# Minibinder interface with a Cryobacterium DUF222 protein

The target is a DUF222 domain-containing protein from Cryobacterium, and the sequence used here may be just one domain of it.

Target sequence: MTLTAPPAAAGSMPEPEGSRVAAVAQAGAILASAFDGVRFGHLDDSEAVAVLAALEELGRRVDGARLRATTDIGVRAETDLGSGSLAYRNGCRTRIEFITQLAGISGREAKRRLKLGETAVERTPLGLPVPARYSVIAAGLSSGELGVESAEIIATTLTALHGKVLQDDLDHVERALVATATGAITPETAGLPGAGIRFAPDLLRAQALEWQAASTPTAPPPPTT

The binder is a helical miniprotein of 63 residues.

Starting binder: MTEEKRKRKRRLNIVVFQLEHDVDPKDSPFVKRLIKTLKRRVDDDNFQAFDQFLLQVKIAYGI

Backbone model:
């Protein structure tokens, strides 16, 4: 008895066309199967907590992928492309109109995604890569460690600081906000109270306002809510 | 000054020393403003997340 040779080495077999769509569909089927016939209220506390945490992690991964996909569609749908615009080719006057029809989302949601994608997603206009302006946010979104709500808070903060601080300071603030939004443990904070604790969006927003206040010495203290 | 406020001020003094030693405030007007803001706010009871903000400062500047 002899074992057959394994499949070709990783990276030597291109993905079949449509394999990404099929993989997303399979993930959906697995998720549906996992809760088929399940009443969440019958789970014990430990499993109920673990299920919600796992769903939130999956949701962050889906949101990150969805943001990247929406951003790319937005690039293809630029009206500056004229007859090459994906929006025009689909009978839409604007990329917002096209995205809302394609994704089944509101215009507000489409605009929100495109705005975040301008700074936090690598884009490839005409196939040429343009790196994300906020590369730490982009990495967190891609890995699913950073949620879209937190990413939006951080990106908005960095944009408000732009032009008021040096680029190096801006990069430092990005690193700190992303690290605390994801609960990362760093050498600077290991062993300190609160190290590794994820800052939820409400705390993150409060912290972001304090960073903004520090950029303008005459500004009043941020409101507490 | 309560013991908690004294501890907060000691933690701030350490962070300020590190910022002044490891970052040149002349080369970063933002760091100078940050130090001034932190010193002004250390006794502010409305800054309930002060220690969490110090944590972010430590991460931001590698201190």
């Amino acid at each position: 008895m002899t074992l057959t040779a394994p499949p070709a080495a990783a990276g030597s077999m291109p993905e079949p066309e449509g394999s990404r769509v099929a993989a997303v569909a399979q993930a959906g089927a697995i998720l549906a199967s996992a809760f088929d016939g399940v009443r969440f209220g019958h789970l014990d506390d430990s499993e109920a907590v673990a299920v919600l945490a796992a769903l939130e992690e999956l949701g962050r991964r889906v949101d990150g992928a969805r943001l990247r996909a929406t951003t790319d569609i937005g690039v293809r749908a630029e009206t500056d492309l004229g007859s090459g615009s994906l929006a025009y080719r689909n009978g839409c006057r604007t990329r917002i109109e096209f995205i809302t029809q394609l994704a089944g989302i509101s215009g507000r949601e489409a605009k929100r995604r495109l705005k975040l994608g301008e700074t936090a997603v690598e884009r490839t206009p005409l196939g040429l890569p343009v790196p994300a302006r906020y590369s730490v946010i982009a990495a967190g979104l891609s890995s699913g460690e950073l949620g879209v709500e937190s990413a939006e808070i951080i990106a908005t903060t960095l944009t408000a600081l732009h032009g008021k601080v040096l680029q190096d300071d801006l990069d430092h603030v990005e690193r700190a906000l992303v690290a605390t939004a994801t609960g990362a443990i760093t050498p600077e904070t290991a062993g300190l109270p609160g190290a590794g604790i994820r800052f939820a969006p409400d705390l993150l927003r409060a912290q972001a306002l304090e960073w903004q206040a520090a950029s303008t010495p005459t500004a009043p203290p941020p409101p507490t809510t | 000054m309560t013991e908690e406020k004294r501890k907060r001020k000691r933690r701030l003094n350490i962070v300020v020393f590190q910022l002044e030693h490891d970052v040149d405030p002349k080369d970063s007007p933002f760091v100078k403003r940050l130090i001034k803001t932190l010193k002004r706010r250390v006794d502010d009871d409305n800054f309930q997340a002060f220690d969490q903000f110090l944590l972010q400062v430590k991460i931001a500047y590698g201190i």

The site lies toward the target's C-terminus. It takes in one helical stretch from Asp168 to Thr180, another from Leu203 to Ser215, and the loop between them, which includes Thr189, Leu192 and Phe199. The binder meets it mainly with helices 2 and 3.

All structures and binding outcomes here are computer predictions, and none has been measured. Each trial makes one or more swaps in the parent sequence, meaning the best binder so far, and is compared with it.

## Polar contacts of helix 3

Trial 1 makes the swap Gln52→Thr in helix 3, and the predicted hold on the target is looser. Gln52 rests against target Phe199. Threonine keeps that contact and adds target Gln207, so the contacts alone do not explain the decline. One possibility is that threonine, which branches right next to the backbone, suits this helical position less well than an unbranched chain. Gln52 stays.

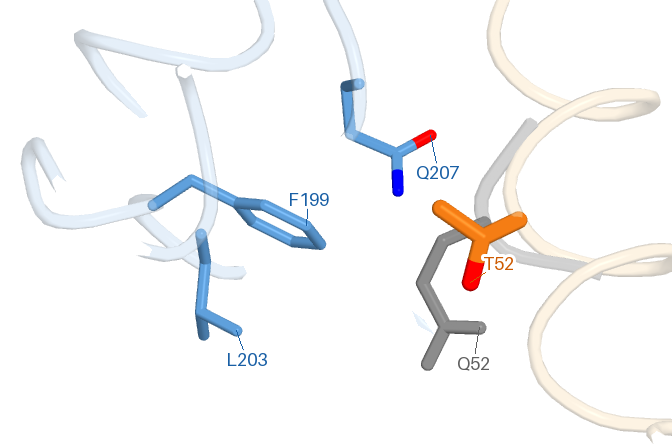
Gln52→Thr beside target Phe199, Leu203 and Gln207, with the old side chain in gray, the new one in orange and target residues in blue. Here and below, any dashes link polar atoms that lie close in one sampled model; the discussion ignores those that don't recur across predictions.

Trial 2 tests Tyr61→His at the end of helix 3. This variant is predicted to bind much worse and is dropped. Tyr61 hydrogen-bonds to target Asp169 while lying against target His172. With histidine, the binder has no reliable placement on the target, so there are no new contacts to read. The shorter side chain probably cannot bridge the two target residues as tyrosine's ring and hydroxyl do.

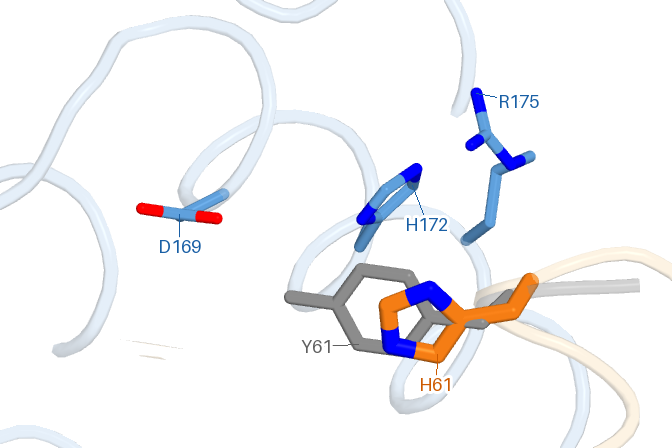
Tyr61→His, shown with target Asp169, His172 and Arg175.

## Around target Trp211

In trial 3, the variant with Leu34→Ala in helix 2 behaves in the model as an improved binder. Leu34 presses against target Trp211, whereas alanine only grazes Trp211 and Ala214. Elsewhere, binder Arg11 gains target Leu192, Gln52 gains target Leu203, and Arg33 shifts from target Ser215 to Thr216. Removing bulk may let the helices settle more comfortably around the tryptophan. Ala34 joins the parent sequence.

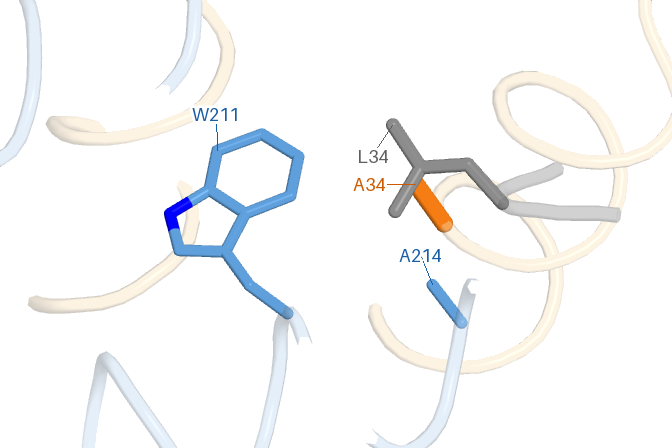
Leu34→Ala next to target Trp211 and Ala214.

Trial 4 introduces Phe53→Val in helix 3, and with it the binder's hold is expected to loosen. Phe53 covers target Glu210 and Trp211, and its backbone hydrogen-bonds to target Gln207. Valine keeps only the Glu210 contact. Binder Val57 also loses Trp211, although Tyr61 picks it up. Valine seems too short to replace an aromatic ring against the tryptophan, and Phe53 is retained.

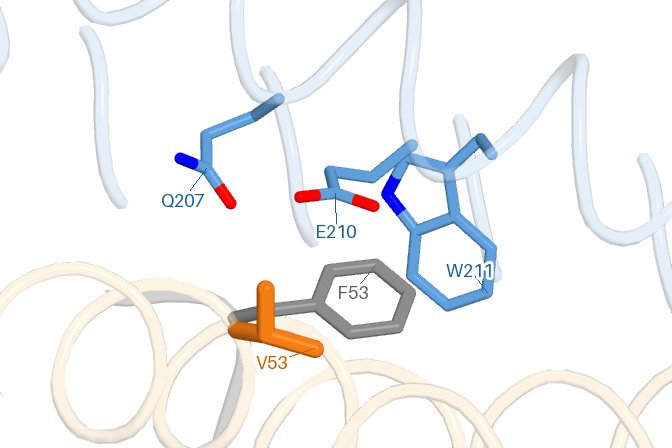
Phe53→Val with target Gln207, Glu210 and Trp211.

## Along helix 3 and its neighbours

Trial 5 combines Val31→Ile in helix 2 with Asp51→Glu and Tyr61→Arg in helix 3. The variant is expected to fall far short of the parent sequence. Position 31 still only brushes target Asp169, and position 51 still meets target Pro193. Arg61, however, finds no lasting partner, so tyrosine's contacts with target Asp169 and His172 disappear, even though arginine could in principle pair with an aspartate. Losing the tyrosine is the likeliest cause in light of trial 2, but the swaps are not separated here. None is kept.

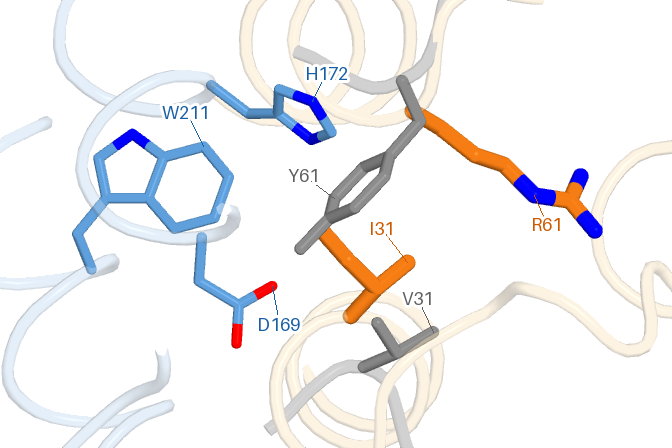
Tyr61→Arg and Val31→Ile, with target Asp169, His172 and Trp211.

Trial 6 pairs Asn46→Thr, in the loop before helix 3, with Asp51→Ser and Ile59→Leu in that helix. According to the model, the combination likely diminishes binding greatly. In the parent sequence, Asn46 skims target Thr224 and Thr225, and Asp51 meets target Pro193. Ile59 nestles among target Arg175, Ala176, Ala179, Thr186 and Thr189. The variant cannot be placed with confidence, so contacts offer no explanation and no single swap can be blamed. The parent sequence stands.

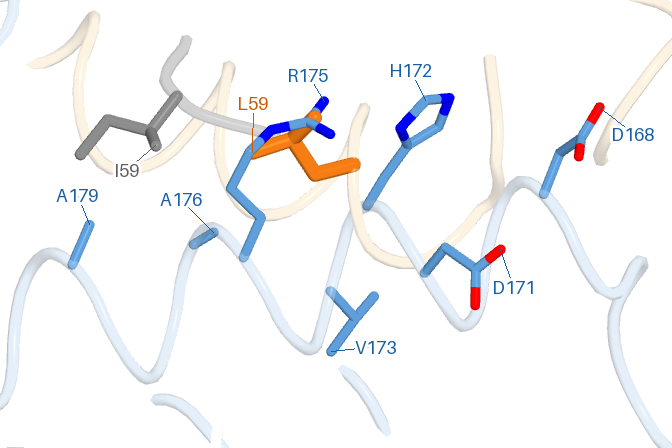
Ile59→Leu, with the variant laid onto the earlier design's pose, near target His172, Arg175, Ala176 and Ala179.

## The rim near target Glu210 and Phe199

Trial 7 makes the swap Arg41→Phe in helix 2, and the predicted hold is tighter. Arg41 forms a salt bridge with target Glu210, hydrogen-bonds to the backbone of target Pro222 and touches target Thr224. Phenylalanine gives these up and lies against Glu210, while binder Arg40 takes over the salt bridge. The gain may come from adding nonpolar contact while a neighbour preserves the charge pairing. Phe41 is carried forward.

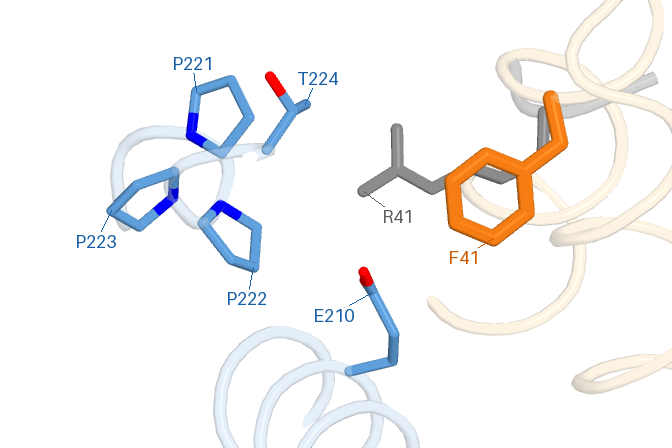
Arg41→Phe with target Glu210 and the stretch from Pro221 to Thr224.

Trial 8 brings together Asp51→Gln, Gln52→Asn and Leu54→Phe, all in helix 3. The variant shows no real gain or loss in predicted binding. Position 51 keeps target Pro193, and position 52 keeps target Phe199 and Leu203. Phe54 makes fuller contact with target Leu192 than leucine does, but binder Arg11 loses that same residue. The changes may simply balance out, and they are not adopted.

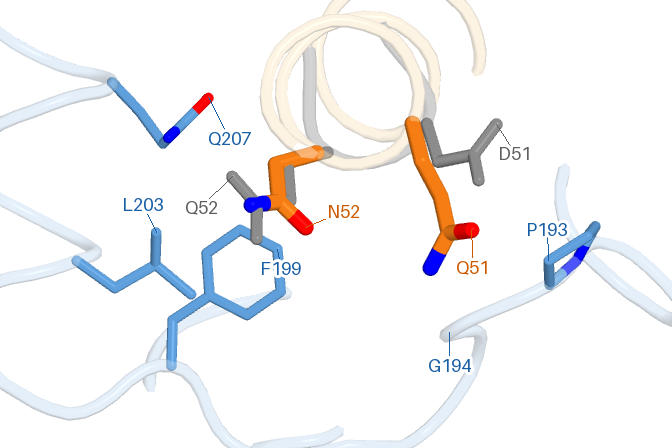
Gln52→Asn and Asp51→Gln near target Pro193, Gly194, Phe199, Leu203 and Gln207.

Trial 9 takes Gln52→Asn alone, and the variant behaves in the model as about equivalent to the parent sequence. The shorter amide still reaches target Phe199 and Leu203. The shifts elsewhere repeat those of trial 8, including the loss of Arg11's contact, so they do not require the other two swaps. Together with trial 1, this suggests that position 52 tolerates shortening better than it tolerates threonine's shape. Gln52 remains.

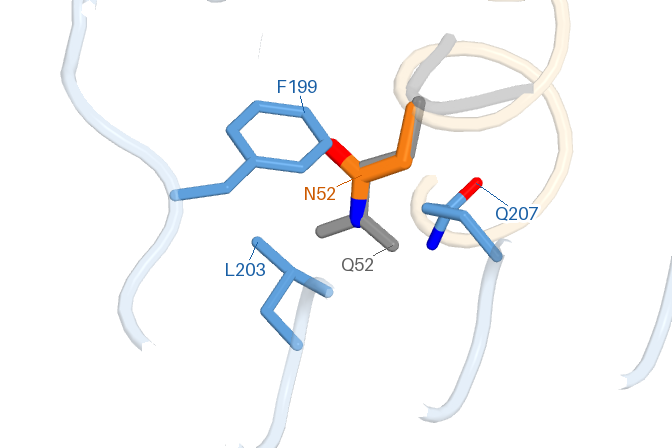
Gln52→Asn with target Phe199, Leu203 and Gln207.

Trial 10 places Asn46→Asp in the loop before helix 3, and the binder's hold is expected to stay about the same. Neither residue makes a persistent contact with the target, which probably explains why the added negative charge matters so little. Asn46 is left in place.

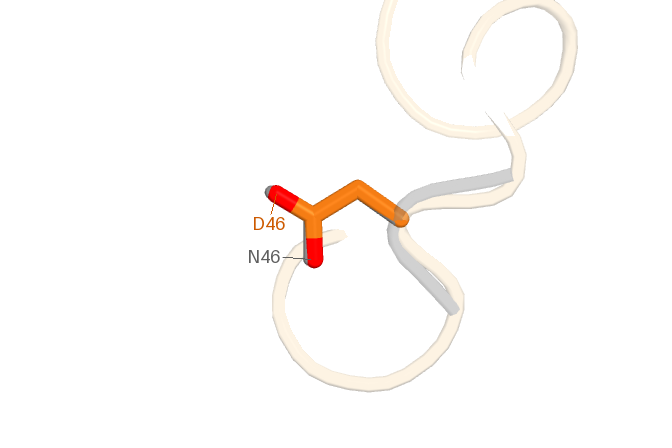
Asn46→Asp, with no target residue close enough to be drawn.

## Between the two target helices

Trial 11 tries Ala34→Tyr in helix 2, and the variant is expected to bind far more weakly than the parent sequence. Where alanine makes only glancing contact, tyrosine leans on target Trp211 and Ala214 and hydrogen-bonds to target Ser215. Yet binder Phe30 loses target Asp169, Val173 and Trp211. The large ring appears to earn its contacts by crowding out a more valuable neighbour. Alanine thus outperforms both leucine and tyrosine in the predictions, and it stays.

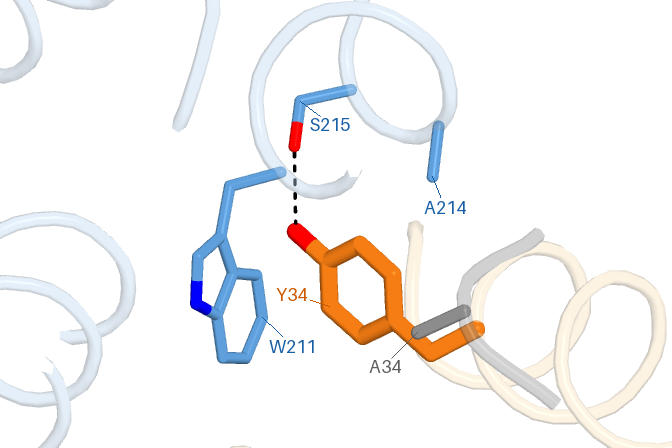
Ala34→Tyr with target Trp211, Ala214 and Ser215.

Trial 12 makes the swap Phe30→Asn in helix 2, which the model says is likely to weaken binding severely. Phe30 fills a largely nonpolar pocket lined by target Val165, Asp169, Val173, Trp211, Ala214 and Ser215. With asparagine, no dependable binding arrangement emerges. A small polar amide presumably cannot fill the pocket and is costly to bury there. The swap is discarded.

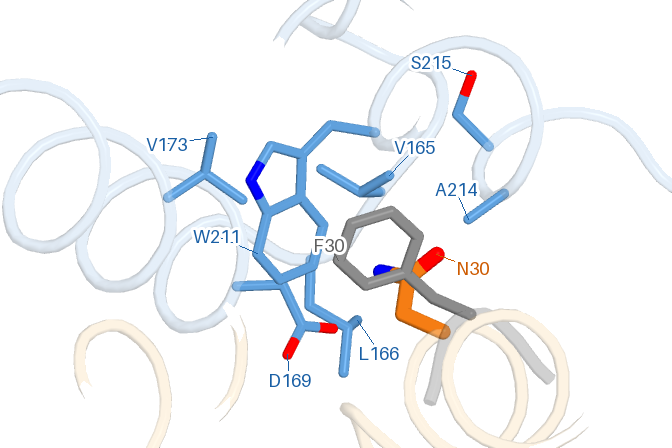
Phe30→Asn, with the variant laid onto the earlier design's pose, among target Val165, Asp169, Val173, Trp211, Ala214 and Ser215.

Trial 13 tests Gln56→Ile in the middle of helix 3, and the predicted hold is much looser. Gln56 sits against target Ala176, Leu177, Gln207 and Trp211, and hydrogen-bonds to target Thr180, Trp211 and the backbone of Ala176. Isoleucine keeps much of the packing and adds target Phe199, but its side chain cannot make hydrogen bonds. This spot seems to need a polar tip despite its nonpolar surroundings, so Gln56 is retained.

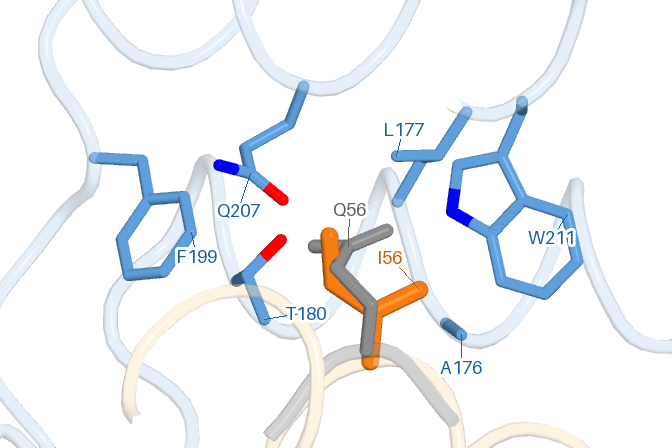
Gln56→Ile among target Ala176, Leu177, Thr180, Phe199, Gln207 and Trp211.

Trial 14 introduces Ala60→Met near the end of helix 3. The variant is predicted to bind much worse and is set aside. Ala60 fits against target His172 and Trp211, close enough for its backbone to hydrogen-bond to target His172 and Arg175. Methionine adds target Val173 but loses those backbone bonds, and the contacts of helix 2 shift as well. The longer side chain probably props the binder away from the target.

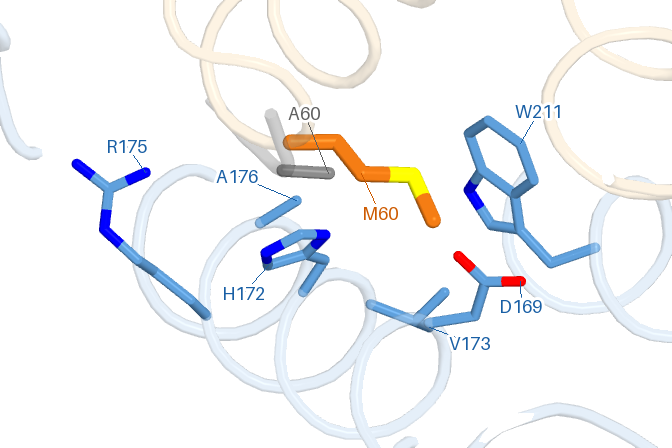
Ala60→Met with target Asp169, His172, Val173, Arg175, Ala176 and Trp211.

Trial 15 combines Phe30→Leu and Arg33→Gly in helix 2 with Ile59→Leu in helix 3. The variant behaves in the model as an improved binder. Leu30 keeps phenylalanine's pocket contacts except target Val173. Gly33 only grazes target Ala214, giving up arginine's hydrogen bond to that backbone and its contacts with target Thr216 and Pro217. Leu59 keeps target Ala176, Ala179 and Thr189 but loses Arg175 and Thr186.

Meanwhile, a binder loop engages: the backbone of Asp24 hydrogen-bonds to target His172, and Pro25 meets target Leu166 and Asp168. Less bulk on helix 2 may allow this approach, though no single swap can be credited. Ile59→Leu also appears in trial 6, so its effect evidently depends on the accompanying residues. All three swaps are kept.

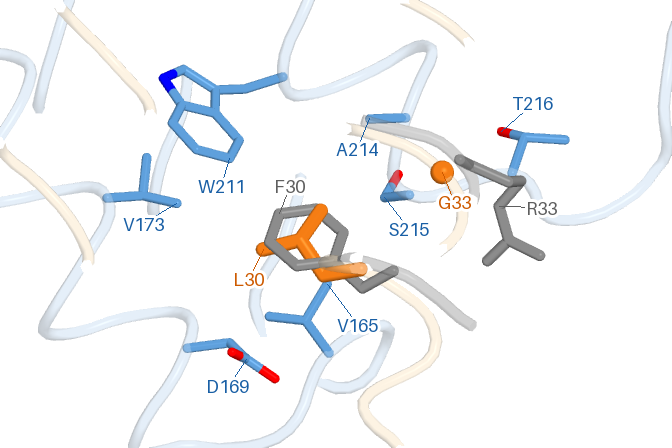
Phe30→Leu and Arg33→Gly near target Val165, Asp169, Val173, Trp211, Ala214, Ser215 and Thr216.

## The whole interface

The best design is the trial 15 variant, which carries Phe30→Leu, Arg33→Gly, Leu34→Ala, Arg41→Phe and Ile59→Leu. It is predicted to bind far better than the starting binder, and its interface is modelled with confidence.

Final binder: MTEEKRKRKRRLNIVVFQLEHDVDPKDSPLVKGAIKTLKRFVDDDNFQAFDQFLLQVKLAYGI

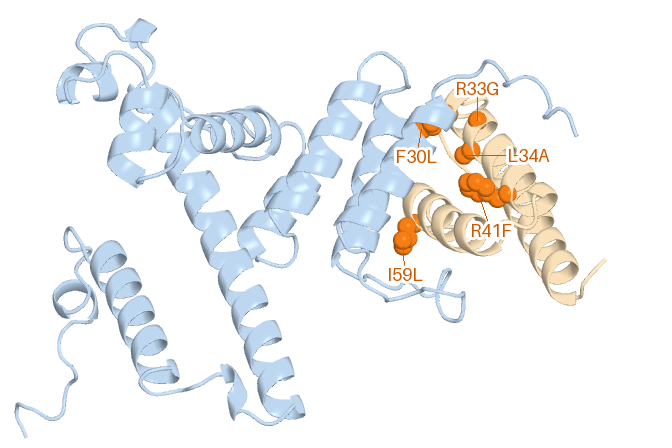
The final complex, with the target in pale blue, the binder in pale orange and the side chains that differ from the start as orange spheres.

## What the target wants

The predictions favor a binder built around target Trp211, which binder positions 30, 53, 56, 57 and 60 all contact. Position 30 calls for a sizeable hydrophobic residue, either phenylalanine or, in the final combination, leucine. Position 53 does better with phenylalanine than valine, and positions 34 and 60 do best as alanine among the residues tried.

The favored polar anchors are binder Gln56, bonding to target Thr180 and Trp211, and binder Tyr61, spanning target Asp169 and His172. Phenylalanine at position 41 suits target Glu210, and an aliphatic residue at 59 covers target Ala176, Ala179 and Thr189. At the rim, position 52 accepts either amide, and position 46 accepts asparagine or aspartate.

The predictions argue against bulk at 34 or 60, a small polar residue at 30, threonine at 52, and replacing Gln56 or Tyr61 with side chains that lose their hydrogen bonds. On this target, extra contacts are a poor trade when they displace a neighbour or cost a well-placed hydrogen bond.